# Fitting a helical minibinder to an NlpC/P60 protein

A methionine sits in a loop near the start of our target's chain, its long, greasy side chain within reach of a passing helix. The target is an NlpC/P60 family protein from Bradyrhizobium, possibly just one domain of it, and its partner here is a 65-residue minibinder. Every structure and outcome below comes from computer prediction, with nothing measured at the bench.

Target sequence: MKSISSDMIPEHFWGIRYDQNHDPNTPTLPSISESPNCQNFAYSLLKHVGCEVSPFRSSNLWQDSNETHVVTDELRALDLLLFNRTKNPWGAHVALYLGDDRAIHLSKKQSEPVIWPLAQFRELAEYRIFIGAKRLRSIAVSP

Starting binder: MSPRERRLRNAIRRARLILFLLEQGIRGSPFFARAWRRAVRENPEFAAELSRLLEEFLRERRRRQ

That methionine is the target's Met8. The binder's first helix runs past it, touching it with Arg13, Leu17 and Phe20. Toward one end, the binder's arginines pair with the target's Asp7 and Glu11. Toward the other, its Leu21 meets the target's Val49 and Leu78, before a short loop turns into the second helix.

All mutations are in the binder. Each mutant is built on the baseline, the best design so far, and compared with it.

## 1. Arg14Phe and Glu56Ser

With Arg14Phe and Glu56Ser, the modelled interface improves. Position 14, on the first helix, rests against the target's His48 both before and after. Position 56, on the third helix, has no lasting target contact in either form. Meanwhile, the binder's Ile18 takes over from Leu21 in touching the target's Val49.

An aromatic ring is a plausible neighbour for histidine, but the mutations arrive together, so neither can claim the credit. Both enter the baseline.

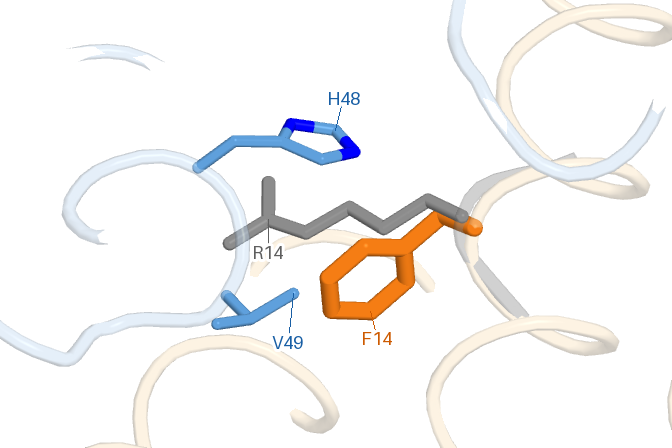
Arg14Phe beside the target's His48 and Val49, with the old side chain gray, the new one orange and target residues blue, as in all the close-ups. Here and below, any dashes link polar atoms that lie close in one sampled model; the discussion ignores those that don't recur across predictions.

## 2. Arg16Gln and Leu21Tyr

Arg16Gln with Leu21Tyr is predicted to bind far worse. In the baseline's first helix, Arg16 forms a salt bridge with the target's Asp7, and Leu21 lies against the target's Leu78. The mutant cannot be placed reliably, so there are no new contacts to read. Glutamine gives up the charge and tyrosine adds bulk at a hydrophobic spot; either might be responsible. The baseline stays.

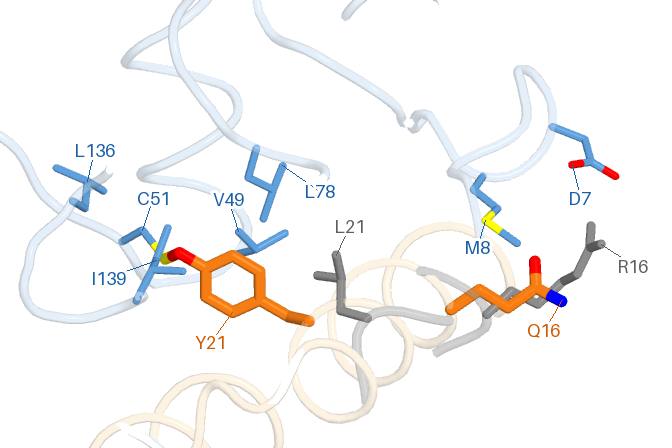
Leu21Tyr and Arg16Gln, shown with target residues including Asp7, Val49 and Leu78.

## 3. Arg6Tyr and Phe32Tyr

The pair Arg6Tyr and Phe32Tyr comes out behind in the prediction. Early in the first helix, Arg6 only grazes the target's Glu11 in this baseline, while Tyr6 settles against it. The binder's Asn10 and Arg13 gain contacts there too.

The second helix fares differently. Phe32 sat against the target's Val49 and Cys51, but Tyr32 merely brushes Val49. Its hydroxyl may be unwelcome on that nonpolar surface, though the pairing leaves the cause open. Neither mutation is kept.

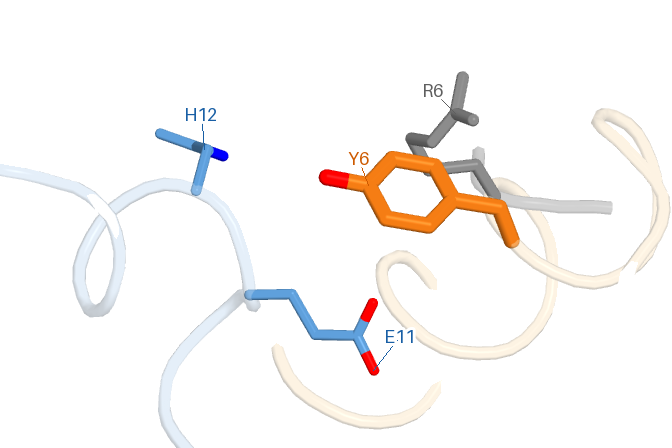
Arg6Tyr next to the target's Glu11 and His12.

## 4. Glu23Pro and Gln24Lys

Glu23Pro and Gln24Lys bring a large predicted loss. Both sit at the end of the first helix. Position 23 has no regular target contact either way, while Lys24 loses the backbone hydrogen bond that Gln24 made with the target's Arg76.

The following binder loop also lets go: Gly25 and Arg27 lose backbone hydrogen bonds to the target's Ser142 and Ala140, and Ile26 leaves the target's Ala77. Proline cannot donate a helical hydrogen bond and may distort this turn, but lysine's part cannot be separated out. Both are discarded.

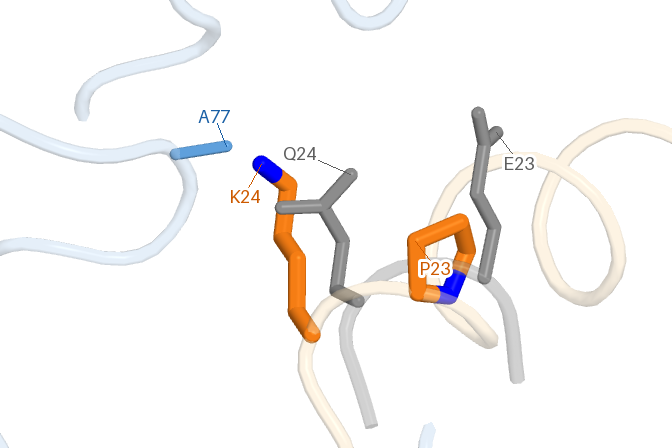
Gln24Lys and Glu23Pro near the target's Ala77, with the old binder laid onto the new pose.

## 5. Phe20Leu

Phe20Leu alone makes the modelled interface deteriorate sharply. From the first helix, Phe20 spreads across the target's Met1, Lys2, Ser3, Ile4 and Met8. Leucine still reaches Ser3, Ile4 and Met8, but loses the very start of the chain.

New contacts appear elsewhere, including hydrogen bonds from the binder's Gln24 and Arg38 to the target backbone, without making up the difference. Since leucine is also hydrophobic, the ring's breadth and flat shape are probably what matter. Phe20 remains.

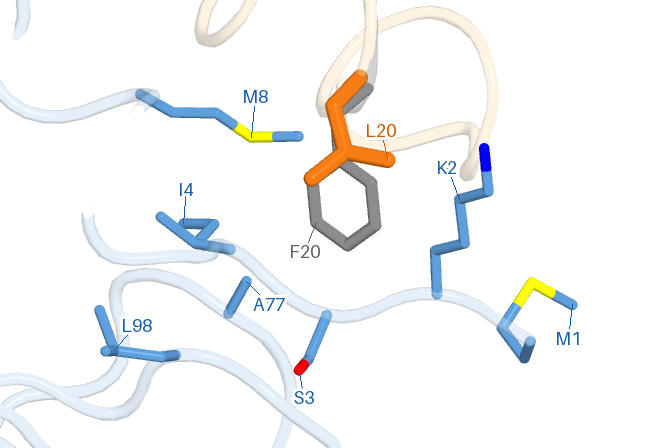
Phe20Leu against the target's Met1, Lys2, Ser3, Ile4 and Met8.

## 6. Pro30Gly

Pro30Gly is predicted to be harmless. Position 30 lies at the start of the second helix, and neither residue keeps any contact with the target. Trading a rigid residue for a flexible one seems to matter little here, and with no gain, proline stays.

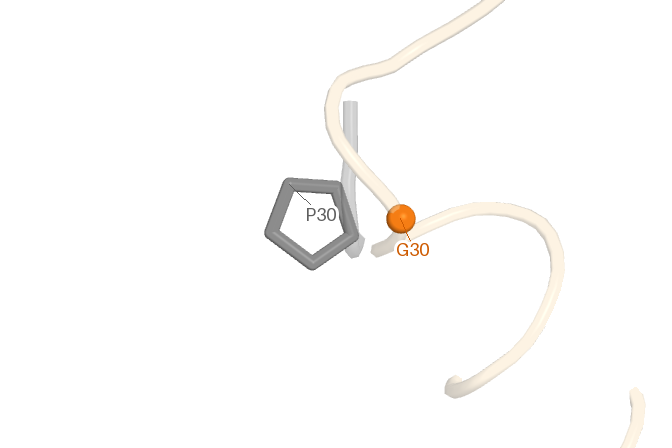
Pro30Gly, with no target residue close enough to be drawn.

## 7. Phe31Leu

The prediction hardly moves for Phe31Leu. On the second helix, Phe31 touches the target's Gly50 and Ser138; leucine keeps only Gly50. This is the same swap that was so costly at position 20, which suggests that a ring's value depends on the surface it covers. The baseline is unchanged.

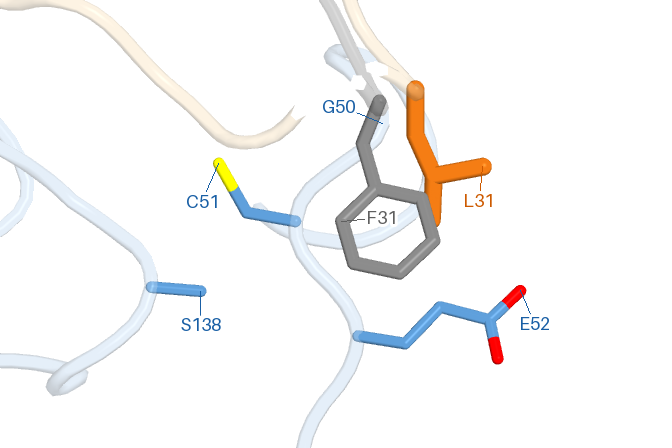
Phe31Leu near the target's Gly50, Cys51, Glu52 and Ser138.

## 8. Leu22Tyr

Leu22Tyr gives a predicted gain. Neither leucine nor tyrosine at this first-helix position stays in touch with the target, but other binder residues shift. Arg13 picks up the target's Pro10, and Leu21 replaces Ile18 against the target's Val49. Arg27 gains contact with the target's Ile139 while losing its backbone hydrogen bond to Ala140.

Tyrosine may act indirectly, by adjusting how the binder sits, though the contacts offer no firm explanation. Tyr22 joins the baseline.

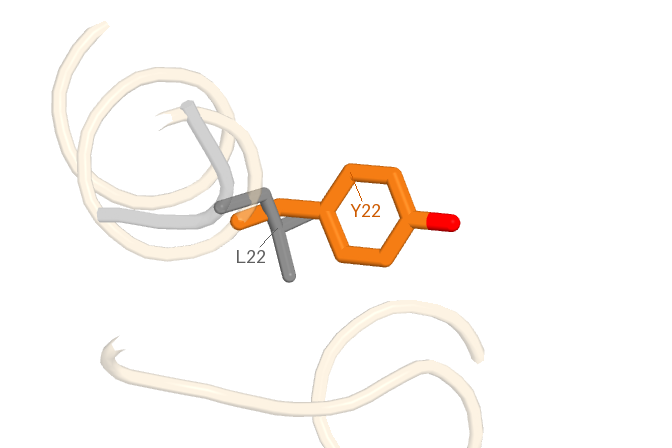
Leu22Tyr, with no target residue near enough to appear.

## 9. Arg27Ile

Arg27Ile comes out ahead in the prediction. In the loop after the first helix, Arg27 leaned on the target's Cys51 and Ile139, whereas isoleucine finds no consistent partner. The binder's Arg13 also loses its contact with the target's Pro10.

These losses do not explain the gain. Perhaps a branched side chain steadies the loop, or a charge was poorly suited to those nonpolar neighbours. Ile27 is carried forward.

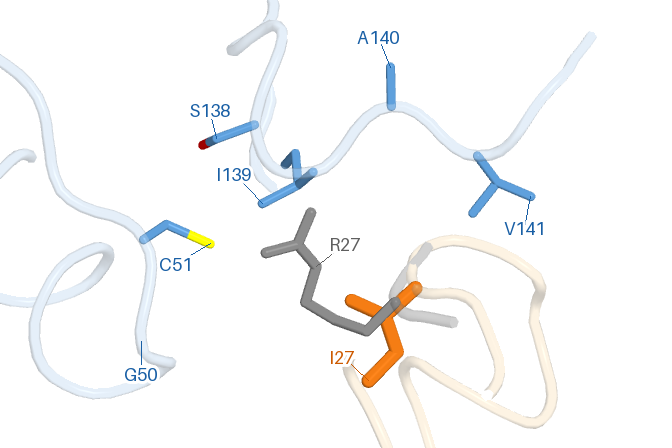
Arg27Ile with target residues including Cys51, Ile139, Ala140 and Val141.

## 10. Phe14Arg

Phe14Arg, a return to the starting residue, leaves predicted binding about level. Either side chain lies against the target's His48, and the binder's Arg38 simply moves its hydrogen bond from the backbone of the target's His48 to that of Lys47.

So the ring is not needed in this background, a reason for caution about crediting it with the first mutant's gain. The baseline keeps Phe14.

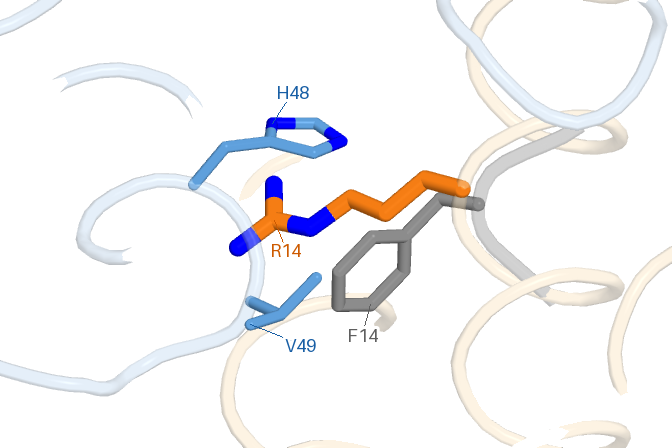
Phe14Arg alongside the target's His48 and Val49.

## 11. Gln24Glu

Gln24Glu is neutral in the prediction. By now Gln24, at the end of the first helix, has no persistent target contact, and glutamate only skims the target's Lys2. Opposite charges can attract, but such a glancing encounter apparently adds little. Gln24 is retained.

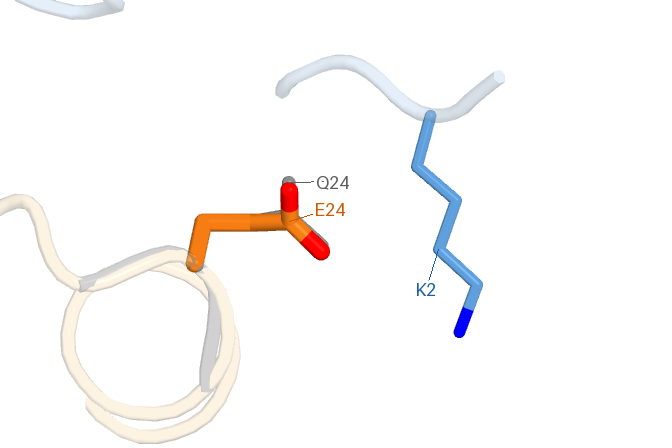
Gln24Glu near the target's Lys2.

## 12. Arg6Gln

Arg6Gln makes no real difference to the modelled interface. In the current baseline, Arg6 forms a salt bridge with the target's Glu11, and glutamine replaces it with a hydrogen bond. The charge at this end of the helix seems dispensable, perhaps because the binder's Arg9 can also pair with Glu11. The mutation is not adopted.

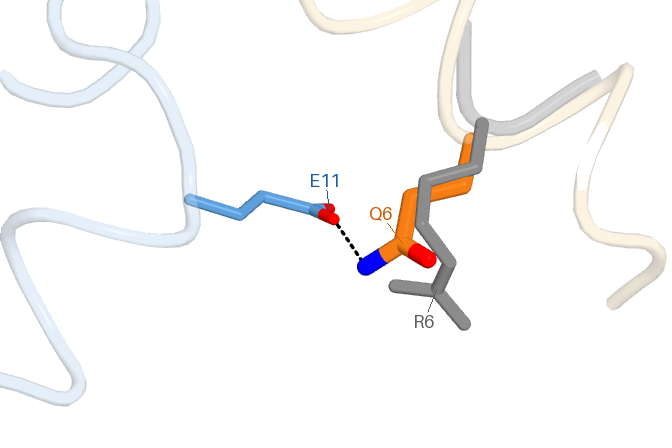
Arg6Gln facing the target's Glu11.

## 13. Asn10Phe and Arg13Glu

Together, Asn10Phe and Arg13Glu are predicted to be very harmful. In the baseline's first helix, Asn10 touches the target's Pro10 and hydrogen bonds to the backbone of Glu11. Arg13 stretches along the target's Asp7, Met8 and Ile9, bonding to the backbone of Ile9.

The mutant yields no trustworthy placement. Phenylalanine brings bulk with no side-chain hydrogen bonding, and glutamate puts a negative charge near the target's Asp7 and Glu11. Either could be the trouble, and both are dropped.

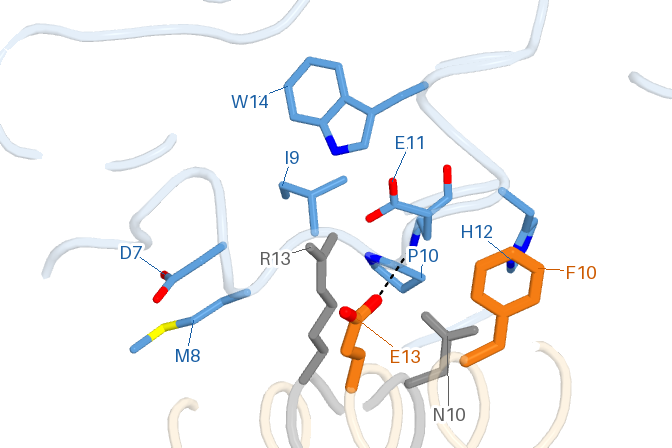
Arg13Glu and Asn10Phe along the target stretch from Asp7 to His12, with Trp14 also drawn.

## 14. Arg6Lys

Arg6Lys comes out even in the prediction. Lysine keeps the positive charge but makes only faint contact with the target's Glu11, where arginine had a salt bridge. As with glutamine, giving up that bridge appears to cost little. Arg6 stays in the baseline.

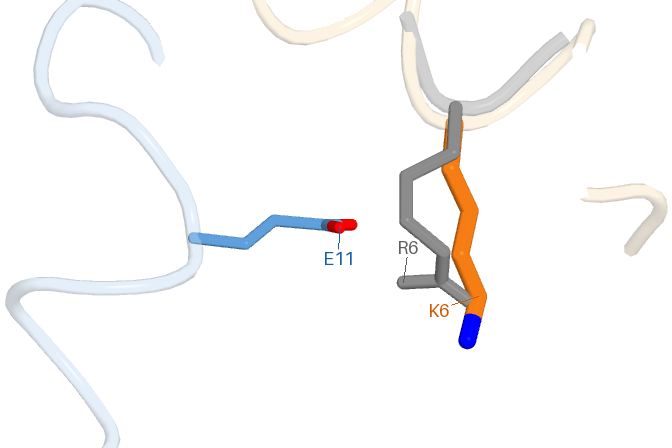
Arg6Lys beside the target's Glu11.

## 15. Arg13Met

Arg13Met is predicted to bind about as well as the baseline. Methionine still touches the target's Asp7, but gives up arginine's contacts with Met8 and Ile9, including the backbone hydrogen bond. The binder's Asn10 also loses hold of the target's Pro10 and Glu11, and its Arg16 loses the salt bridge to Asp7.

The contacts do not explain why so much can go at so little cost. The result does suggest that the thirteenth mutant suffered from more than the absence of arginine. The baseline stands.

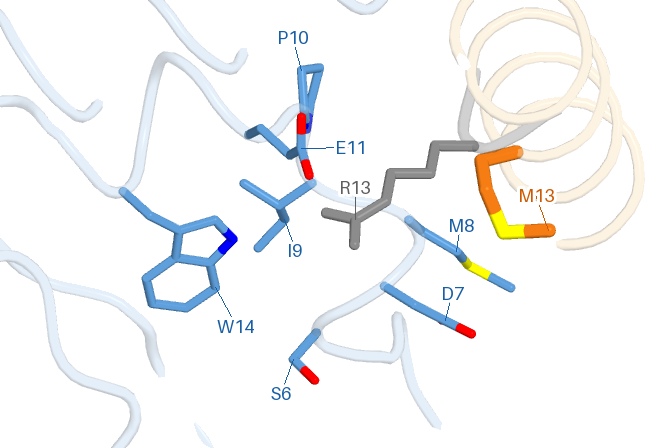
Arg13Met with the target's Ser6 through Glu11, and Trp14.

## 16. Ile18Met and Ile26Ser

The modelled interface deteriorates with Ile18Met and Ile26Ser. On the first helix, Met18 makes fuller contact with the target's Val49 than isoleucine did. In the loop, Ile26 nestled against the target's Arg76, Ala77 and Leu78, with a backbone hydrogen bond to Arg76. Serine offers just a hydrogen bond to the backbone of Ala77.

Farther off, the binder's Asn10 loses its contacts, while Arg13 and Ile27 gain new ones. Losing isoleucine's hydrophobic cover at position 26 is a plausible cause, though it is not tested alone. Neither change is carried on.

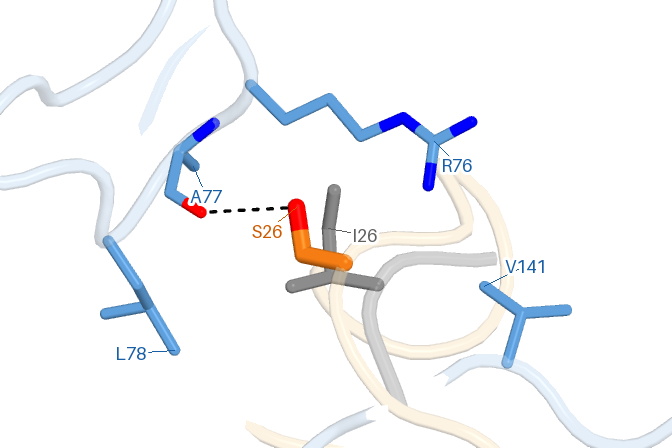
Ile26Ser by the target's Arg76, Ala77, Leu78 and Val141.

## 17. Arg16Lys and Leu21Trp

Arg16Lys with Leu21Trp falls far behind in the prediction. The baseline's Arg16 pairs with the target's Asp7, and its Leu21 fits against the target's Val49 and Leu78. The mutant's position on the target is too uncertain to interpret.

Lysine preserves the charge, and the Asp7 bridge vanished harmlessly in the Arg13Met mutant. Suspicion therefore leans toward a large ring at position 21, a feature shared with the second mutant, although both also alter Arg16. The baseline is kept.

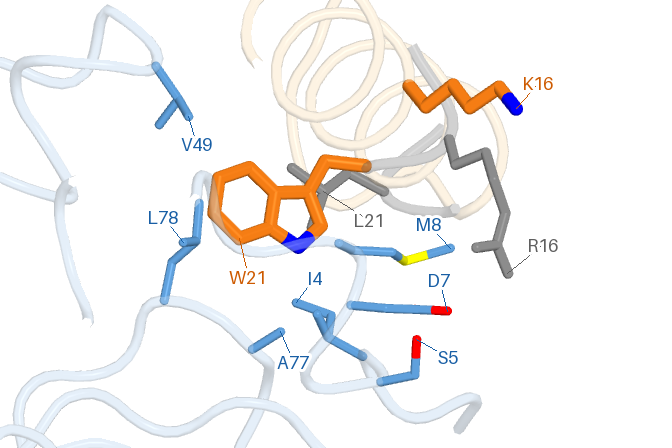
Leu21Trp and Arg16Lys among target residues including Asp7, Met8, Val49 and Leu78.

## 18. Leu17Tyr and Gly25Gln

For Leu17Tyr and Gly25Gln, the predicted loss is large. Leu17, midway along the first helix, tucks against the target's Ile4 and Met8. Gly25, in the loop, makes a backbone hydrogen bond with the target's Arg76.

No dependable arrangement emerges for the mutant. Tyrosine may crowd the hydrophobic patch, or glutamine may resist a turn that glycine adopts easily. Both mutations are set aside.

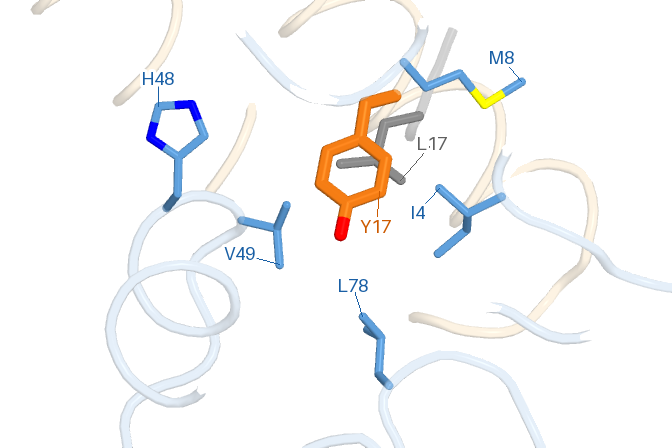
Leu17Tyr amid the target's Ile4, Met8, His48, Val49 and Leu78.

## The final design

The best design overall is the ninth mutant, carrying Arg14Phe, Leu22Tyr, Arg27Ile and Glu56Ser. It is predicted to bind far better than the starting binder, and its interface is modelled with confidence. Of the changed residues, only Phe14 keeps regular contact with the target.

Final binder: MSPRERRLRNAIRFARLILFLYEQGIIGSPFFARAWRRAVRENPEFAAELSRLLESFLRERRRRQ

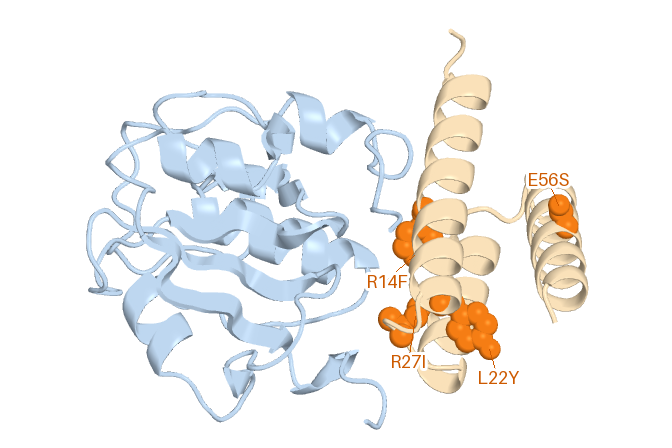
The whole final complex, with the target pale blue, the binder pale orange and the side chains that differ from the start as orange spheres.

## What this target wants

The predictions favor a helix that covers the target's Ile4, Met8, Val49 and Leu78 with well-fitted hydrophobic side chains. The clearest preference is for phenylalanine at binder position 20, where leucine falls far short. Paired mutations, which are less conclusive, favor leucines at 17 and 21, glycine at 25 and isoleucine at 26, with the binder's loop lying along the target's Arg76 to Leu78. Phenylalanine at 32 is likewise the safer choice beside the target's Val49.

Around the target's Asp7 to Glu11, the favored design presents Arg6, Arg9, Asn10, Arg13 and Arg16, but there is latitude: position 6 accepts glutamine or lysine, and 13 accepts methionine. Elsewhere in the binder, 14 takes arginine or phenylalanine, and 31 takes leucine or phenylalanine. Tyr22 and Ile27 are each predicted to help without a lasting target contact of their own.

The changes to avoid, according to the predictions, begin with swapping Phe20 for leucine. Suspect too, though seen only in pairs, are bulky rings at binder positions 10, 17 and 21, a negative charge at 13, proline at 23, and the loss of the loop's Gly25 or Ile26.